# Designing a minibinder against RaiA

The target is the ribosome-associated translation inhibitor RaiA, from the DPANN group of archaea.

Target sequence: MGIIYNRLKDLNAAETQEIKRLTEIAYEKFLRDFKKSKLIVDVHKFEKLGARAKYSIHLRLEDPSILLTAEEADWELPKALHKTIANLEEEVRKKVKKEISGKSGPKPFLE

Starting binder, 82 residues: DYISIEEALRELIRLLRRNARYFDPEDAEFYIGALEQMLEEREAGRANEESDEKVRAFARMLARDAKKAPEVYSVLRRFLNQ

Predicted structure:
Amino acid sequence: MGIIYNRLKDLNAAETQEIKRLTEIAYEKFLRDFKKSKLIVDVHKFEKLGARAKYSIHLRLEDPSILLTAEEADWELPKALHKTIANLEEEVRKKVKKEISGKSGPKPFLE
Amino acid sequence: DYISIEEALRELIRLLRRNARYFDPEDAEFYIGALEQMLEEREAGRANEESDEKVRAFARMLARDAKKAPEVYSVLRRFLNQ
């Protein structure tokens, strides 16, 4: 049931908009396979005073049947975000493939 | 053996300095500075659940970058697994 965002307070407007834009696109794809799912987005921006920031993105896809997570970090927010989304999408693909095969059990696994 | 968050922060700072050769120099400097800042904040009385989670998230991030630095990685694993 939607997307939940945590720890956006330390981000500027452009960073926040980019996170929302990309996670909304990813969530629409996830809903095709998990219609009751919610996506939890947790962002940590680590800064040394007056220095560059490093971003850690944690994504959790929760559905009554599944719990999938991905976590990646990068010095560039778009890179951290794309990496985390890609990893979560791969976890979803693996889970969907297993569930398609599982619908053949107790029938024979797609032999 | 339990390790407190403050002990973990102090040990990580010490070990990162000793093992800086395993990291990009700018990365090591960043990690040390960020850890020092978190420790300072906690010692100044801002040790709370939000800070605890921030340290754990930082530790998970550092662990991905510290796999080739055995002493640093060992402390991170001990801290994260307790």

Helices 2 and 3 of the binder lie against target strands that carry His44, Phe46, Lys48, Arg52, Lys54 and Glu71, with target Arg7 and Trp75 in nearby loops. Every structure and binding effect here is computed, not measured. Each step makes one replacement in the current lead, the best design so far.

## The aromatic contacts and their neighbours

Step 1. Binder Phe58, in helix 3, rests against target Phe46. How does asparagine in place of Phe58 change affinity?

Result: It probably lowers it sharply. Asn58 still touches target Phe46 and hydrogen-bonds to target His44, but the binder shifts, and its Asp27 and Glu29 lose their salt bridges to target Arg52 and Lys48. A small polar amide seems a poor substitute for a ring.

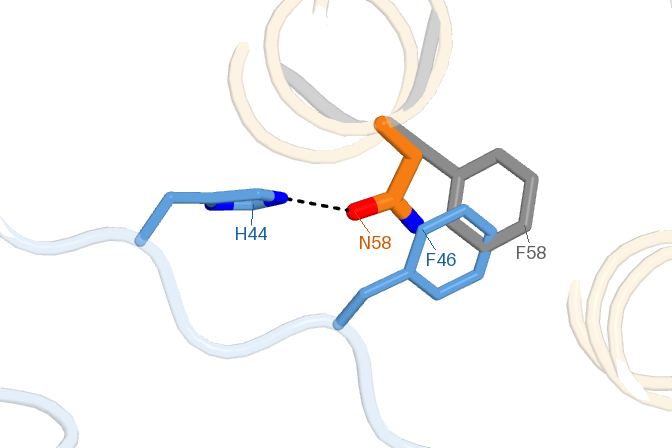
Asparagine in place of Phe58 near target His44 and Phe46, with the old binder laid onto the new pose (old side chain gray, new orange, target residues blue). Here and below, any dashes link polar atoms that lie close in one sampled model; only those that persist from model to model count as bonds in the text.

Step 2. Binder Phe30, in helix 2, contacts target Phe46, Glu47, Lys48, Lys54 and Trp75. What does isoleucine in place of Phe30 mean for binding?

Result: Predicted binding is essentially unaltered, and the starting design remains the lead. Ile30 touches target Ala51, Arg52 and Trp75, while binder Tyr31 also reaches Trp75. These contacts may offset those lost.

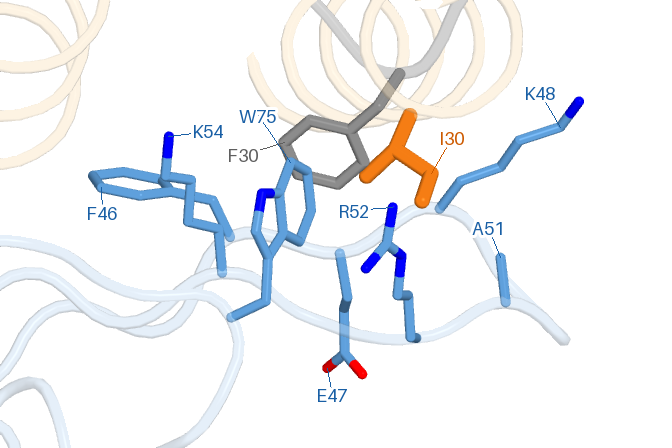
Isoleucine in place of Phe30, with target Phe46, Ala51, Arg52 and Trp75.

Step 3. The binder's own Lys54, in helix 3, leans on target Phe46. Should arginine in place of Lys54 count as a gain of binding?

Result: Yes, it is predicted to gain binding, and it becomes the current lead. Arg54 keeps the Phe46 contact, reaches target His44 and hydrogen-bonds to the backbone of target Lys45, although binder Phe30 loses touch with target Lys48. Arginine's longer reach and extra hydrogen-bond donors probably suit this stretch of backbone.

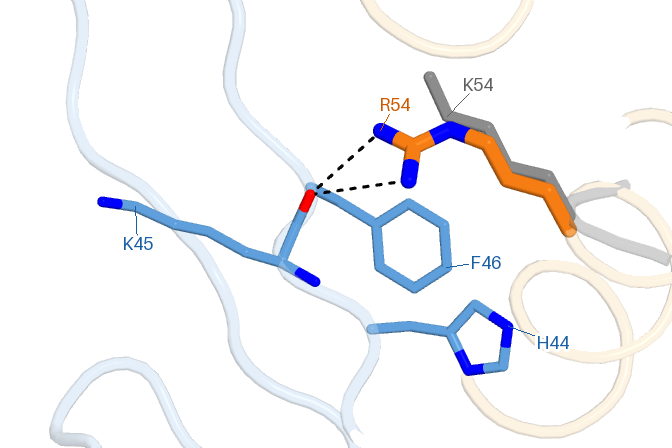
Arginine in place of binder Lys54, with target His44, Lys45 and Phe46.

Step 4. Binder Phe58 still sits against target Phe46. Does tyrosine in place of Phe58 outperform the current lead?

Result: No, it is predicted to underperform badly. Tyr58 touches the same target ring, so the contacts do not explain the drop. The added hydroxyl may lack room or a hydrogen-bond partner.

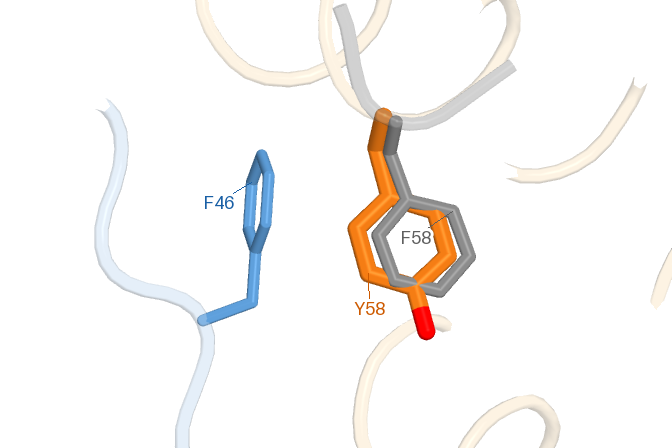
Tyrosine in place of Phe58, with target Phe46.

Step 5. With Arg54 in the binder, its Phe30 contacts target Phe46, Lys54 and Trp75. How does isoleucine in place of Phe30 change affinity now?

Result: It probably lowers it. Ile30 again favors target Ala51, Arg52 and Trp75 over Phe46, and this time binder Arg64 loses its salt bridge to target Glu71. That loss may contribute, and the contrast with step 2 suggests that a replacement's effect depends on the rest of the binder.

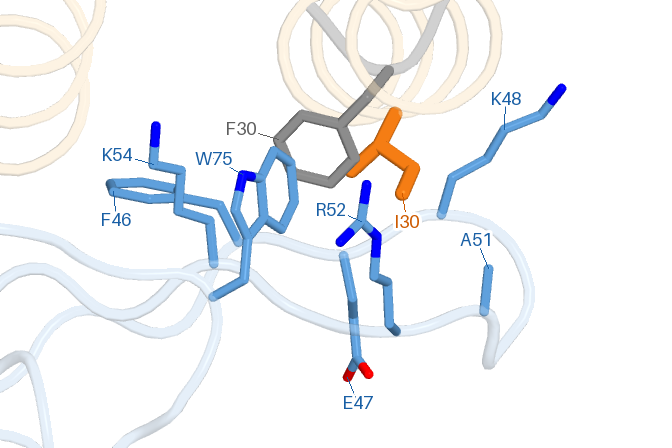
Isoleucine in place of Phe30, with target Phe46, Arg52, Lys54 and Trp75.

Step 6. Binder Ala57, in helix 3, touches target His44. What is the consequence of leucine in place of Ala57?

Result: Predicted binding is greatly reduced. Leu57 reaches both His44 and Phe46 of the target, while binder Arg54 loses its His44 contact. Leucine may be too long for the space between the helix and the strands.

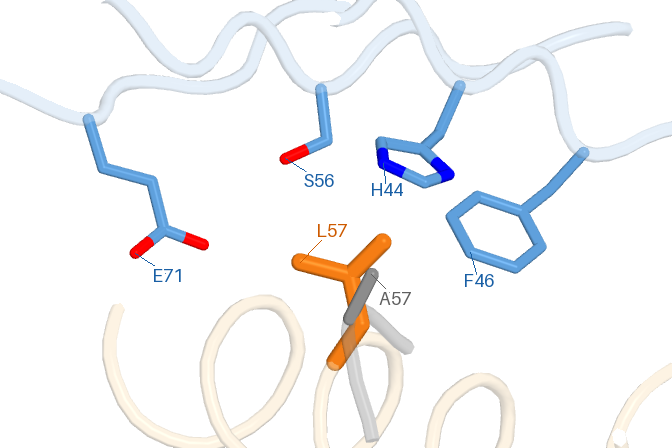
Leucine in place of Ala57, with target His44, Phe46, Ser56 and Glu71.

Step 7. Back at the binder ring that meets target Phe46, does lysine in place of Phe58 gain binding?

Result: No, the model predicts a heavy loss. The binder adopts a different pose, in which Lys58 hydrogen-bonds to target Ser56 and forms a salt bridge with target Glu71. These polar links apparently cannot repay the lost ring contact.

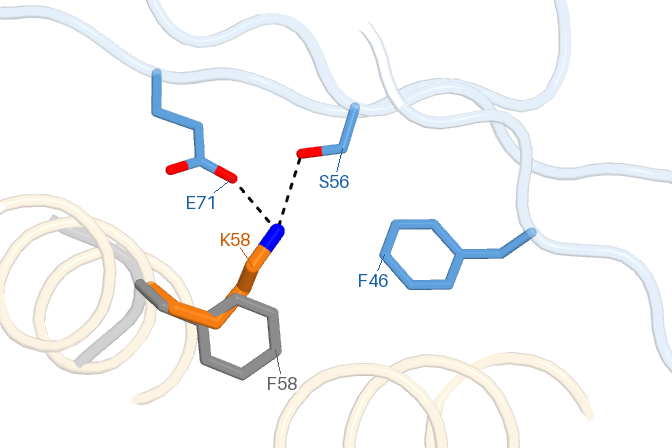
Lysine in place of Phe58 near target Phe46, Ser56 and Glu71, with the old binder laid onto the new pose.

Step 8. Binder Met61, in helix 3, nestles among target Phe46, Lys54 and Ala73. Does tyrosine in place of Met61 beat the current lead?

Result: No, it is predicted to fall far behind. The binder cannot be placed reliably, so its contacts are unknown. A rigid, bulky ring may not fit where flexible methionine does.

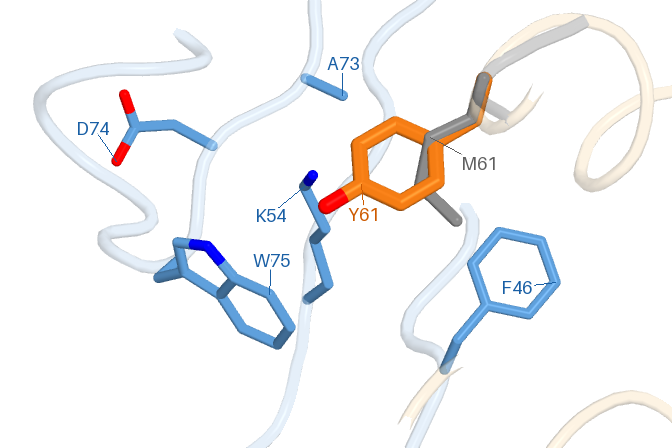
Tyrosine in place of Met61, laid onto the earlier design's pose, with target Phe46, Lys54 and Ala73.

Step 9. Binder Phe30 still spans target Phe46, Lys54 and Trp75. What does tyrosine in place of Phe30 do to affinity?

Result: It probably lowers it a great deal. Tyr30 keeps those contacts, adds target Lys48 and hydrogen-bonds to the backbone of target Phe46, so the contacts give no explanation. Perhaps taking the hydroxyl out of water costs more than the bond returns.

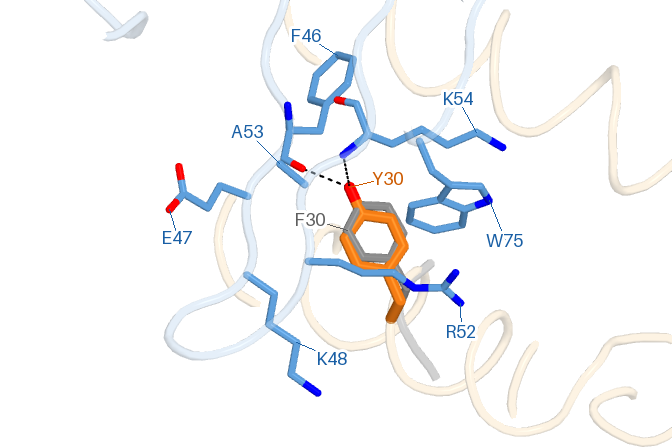
Tyrosine in place of Phe30, with target Phe46, Lys48, Lys54 and Trp75.

## Along helix 3

Step 10. Binder Glu50 only grazes target Lys9. How would you sum up binding with aspartate in place of Glu50?

Result: It is predicted to be unaltered, and Glu50 stays. Asp50 forms a salt bridge with target Arg7, while binder Arg54 loses contact with target His44. A charge pair at the edge of the site may add little because water competes for both partners.

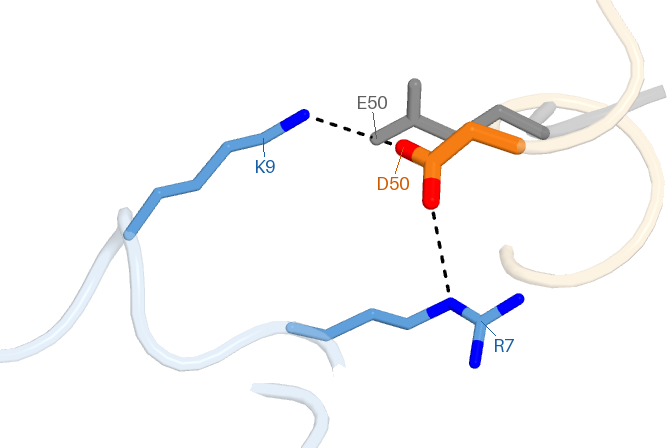
Aspartate in place of Glu50, with target Arg7 and Lys9.

Step 11. Binder Met61 remains against target Phe46, Lys54 and Ala73. Is isoleucine in place of Met61 a gain-of-binding variant?

Result: No, it is expected to lose binding, though less than tyrosine does. Ile61 keeps these neighbours and adds target Ser56, and binder Arg64 gains a hydrogen bond to the backbone of target Glu71. Both replacements at 61 are consistent with a space that prefers a slender, flexible chain.

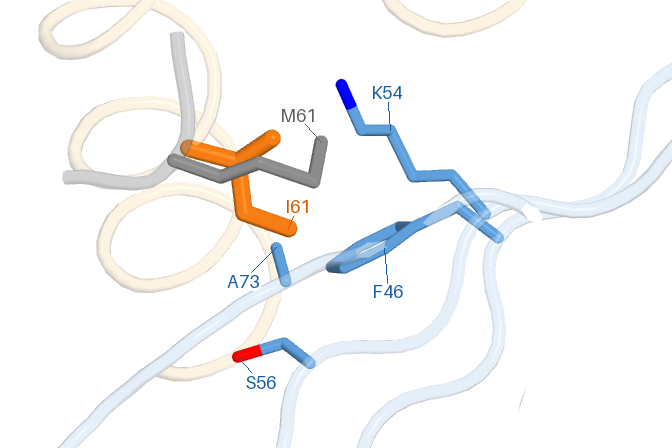
Isoleucine in place of Met61, with target Phe46, Lys54, Ser56 and Ala73.

Step 12. Binder Ala57 offers only a methyl group to target His44. Does valine in place of Ala57 outperform the current lead?

Result: Yes, it is predicted to do so, and it becomes the lead, with Arg54 carried along. Val57 touches target His44 and Phe46, binder Phe30 picks up target Lys48 and Arg52, and binder Arg54 lets go of His44. Leucine reaches the same residues and displaces the same contact, so the difference probably lies in size: valine may fill a gap that leucine overfills.

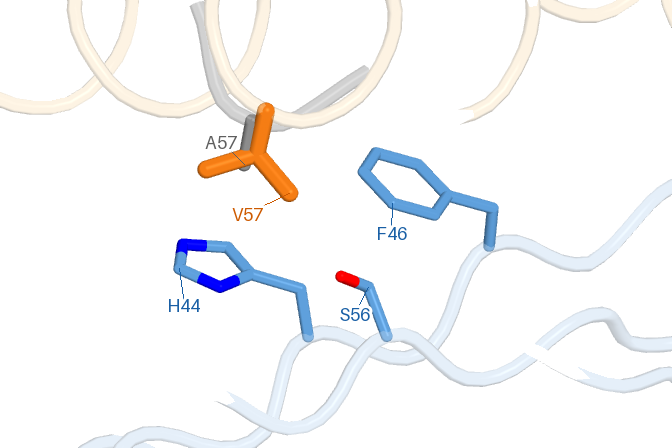
Valine in place of Ala57, with target His44, Phe46 and Ser56.

## Around target Phe46 and out to the rim

Step 13. Binder Ala34, in helix 2, has no consistent contact with the target. How does isoleucine in place of Ala34 change affinity?

Result: It probably raises it, and the design with Ile34, Arg54 and Val57 is now the current lead. Ile34 lies against target Phe46, Glu47 and Lys48, as binder Phe30 gives up Lys48. The larger side chain likely covers surface that alanine cannot reach, including the nonpolar stems of the charged residues.

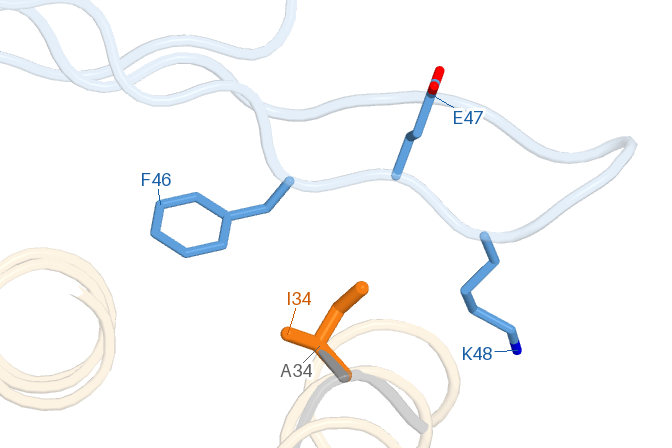
Isoleucine in place of Ala34, with target Phe46, Glu47 and Lys48.

Step 14. Binder Phe58 continues to press on target Phe46. What follows for binding with isoleucine in place of Phe58?

Result: Predicted binding is reduced. Ile58 keeps the Phe46 contact, but helix 2 changes partners: binder Glu26 takes over target Arg52 and Trp75 from binder Asp27, which pairs with target Lys54 instead. The loss is milder than with asparagine, tyrosine or lysine in earlier leads, suggesting that nonpolar character matters here and that phenylalanine's shape adds something more.

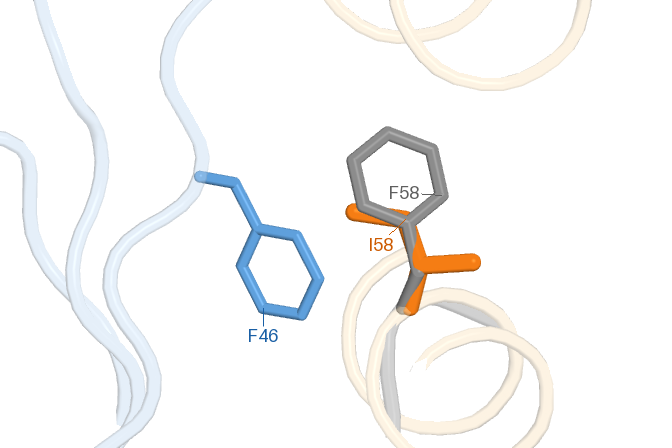
Isoleucine in place of Phe58, with target Phe46.

Step 15. In this lead, binder Glu50 forms a salt bridge with target Arg7. Does aspartate in place of Glu50 count as a gain?

Result: No, the predicted effect is again neutral, and Glu50 stays. Asp50 makes the same salt bridge, so either acid appears to serve.

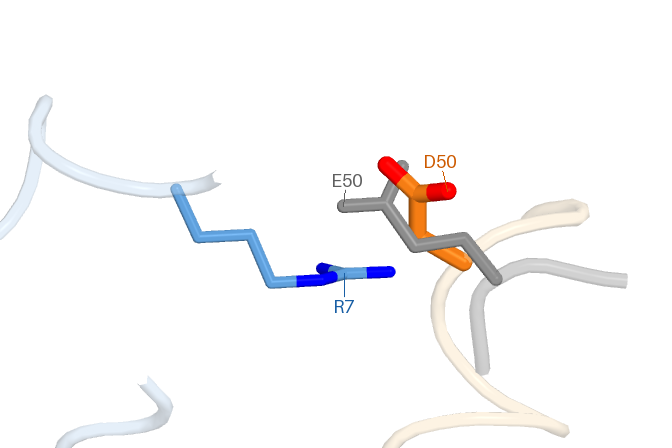
Aspartate in place of Glu50, with target Arg7.

Step 16. Binder Glu29, in helix 2, now merely brushes target Lys48. Does arginine in place of Glu29 do better than the current lead?

Result: No, its predicted performance is on par, and the lead is unchanged. Arg29 has no lasting target contact. The position probably faces mostly water, where even a charge reversal matters little.

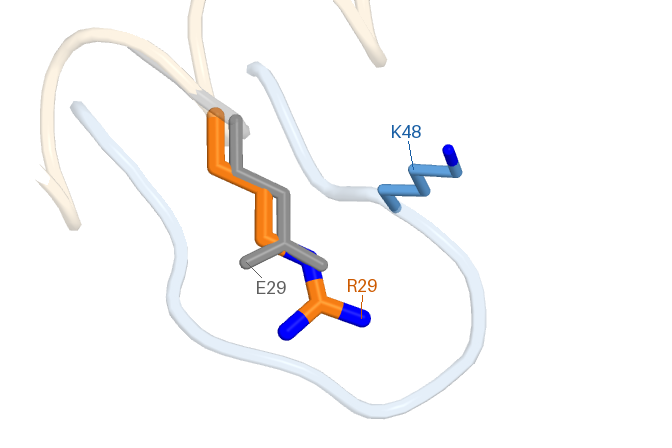
Arginine in place of Glu29, with target Lys48.

Step 17. Binder Gln37, in helix 2, just skims target Glu47 and Lys48. How does lysine in place of Gln37 change affinity?

Result: It probably leaves it unchanged, and Gln37 stays. Lys37 forms no stable contact, even with target Glu47 nearby, so this position seems to lie beyond the working interface.

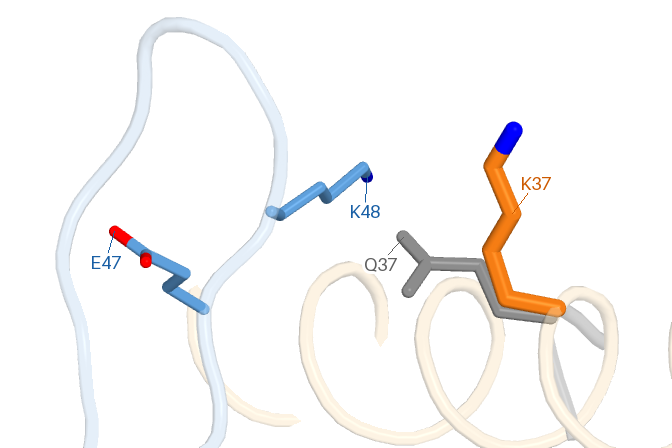
Lysine in place of Gln37, with target Glu47 and Lys48.

## The whole interface

The best design is the lead from step 13, with isoleucine in place of Ala34, arginine in place of Lys54 and valine in place of Ala57. It is predicted to bind far better than the starting design, and its interface is modelled with confidence.

Final sequence: DYISIEEALRELIRLLRRNARYFDPEDAEFYIGILEQMLEEREAGRANEESDERVRVFARMLARDAKKAPEVYSVLRRFLNQ

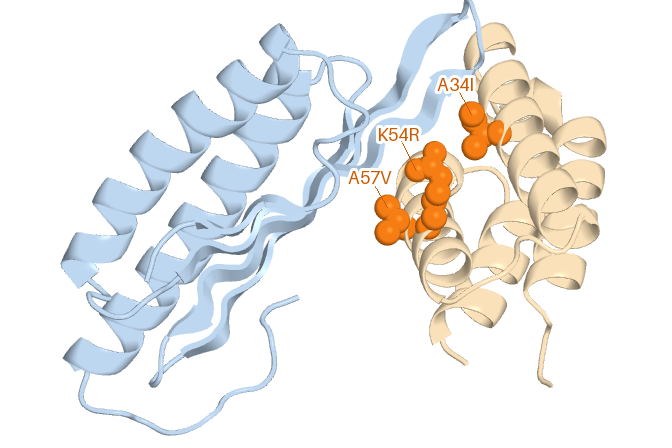
The final complex, with the target pale blue, the binder pale orange and the side chains that differ from the start as orange spheres.

The predictions favor a binder that surrounds target Phe46 with closely fitted, mostly nonpolar side chains. On the binder, that means phenylalanine at 30 and 58, flexible methionine at 61, compact valine at 57 and isoleucine at 34. Arginine at 54 joins this cluster and hydrogen-bonds to the target backbone.

Polar contacts frame the cluster. Binder Asp27 pairs with target Arg52, binder Tyr31 with target Lys54, and binder Arg60 and Arg64 with target Glu71, though none of these is tested by replacement. Binder positions 29, 37 and 50 tolerate the changes tried, with no predicted benefit.

The predictions argue against tyrosine at binder positions 30, 58 and 61, polar or charged side chains at 58, and leucine at 57. Isoleucine is a milder liability at 58 and 61, and at 30 once Arg54 is present. Near target Phe46, they favor a good fit of size and shape over simply adding contacts.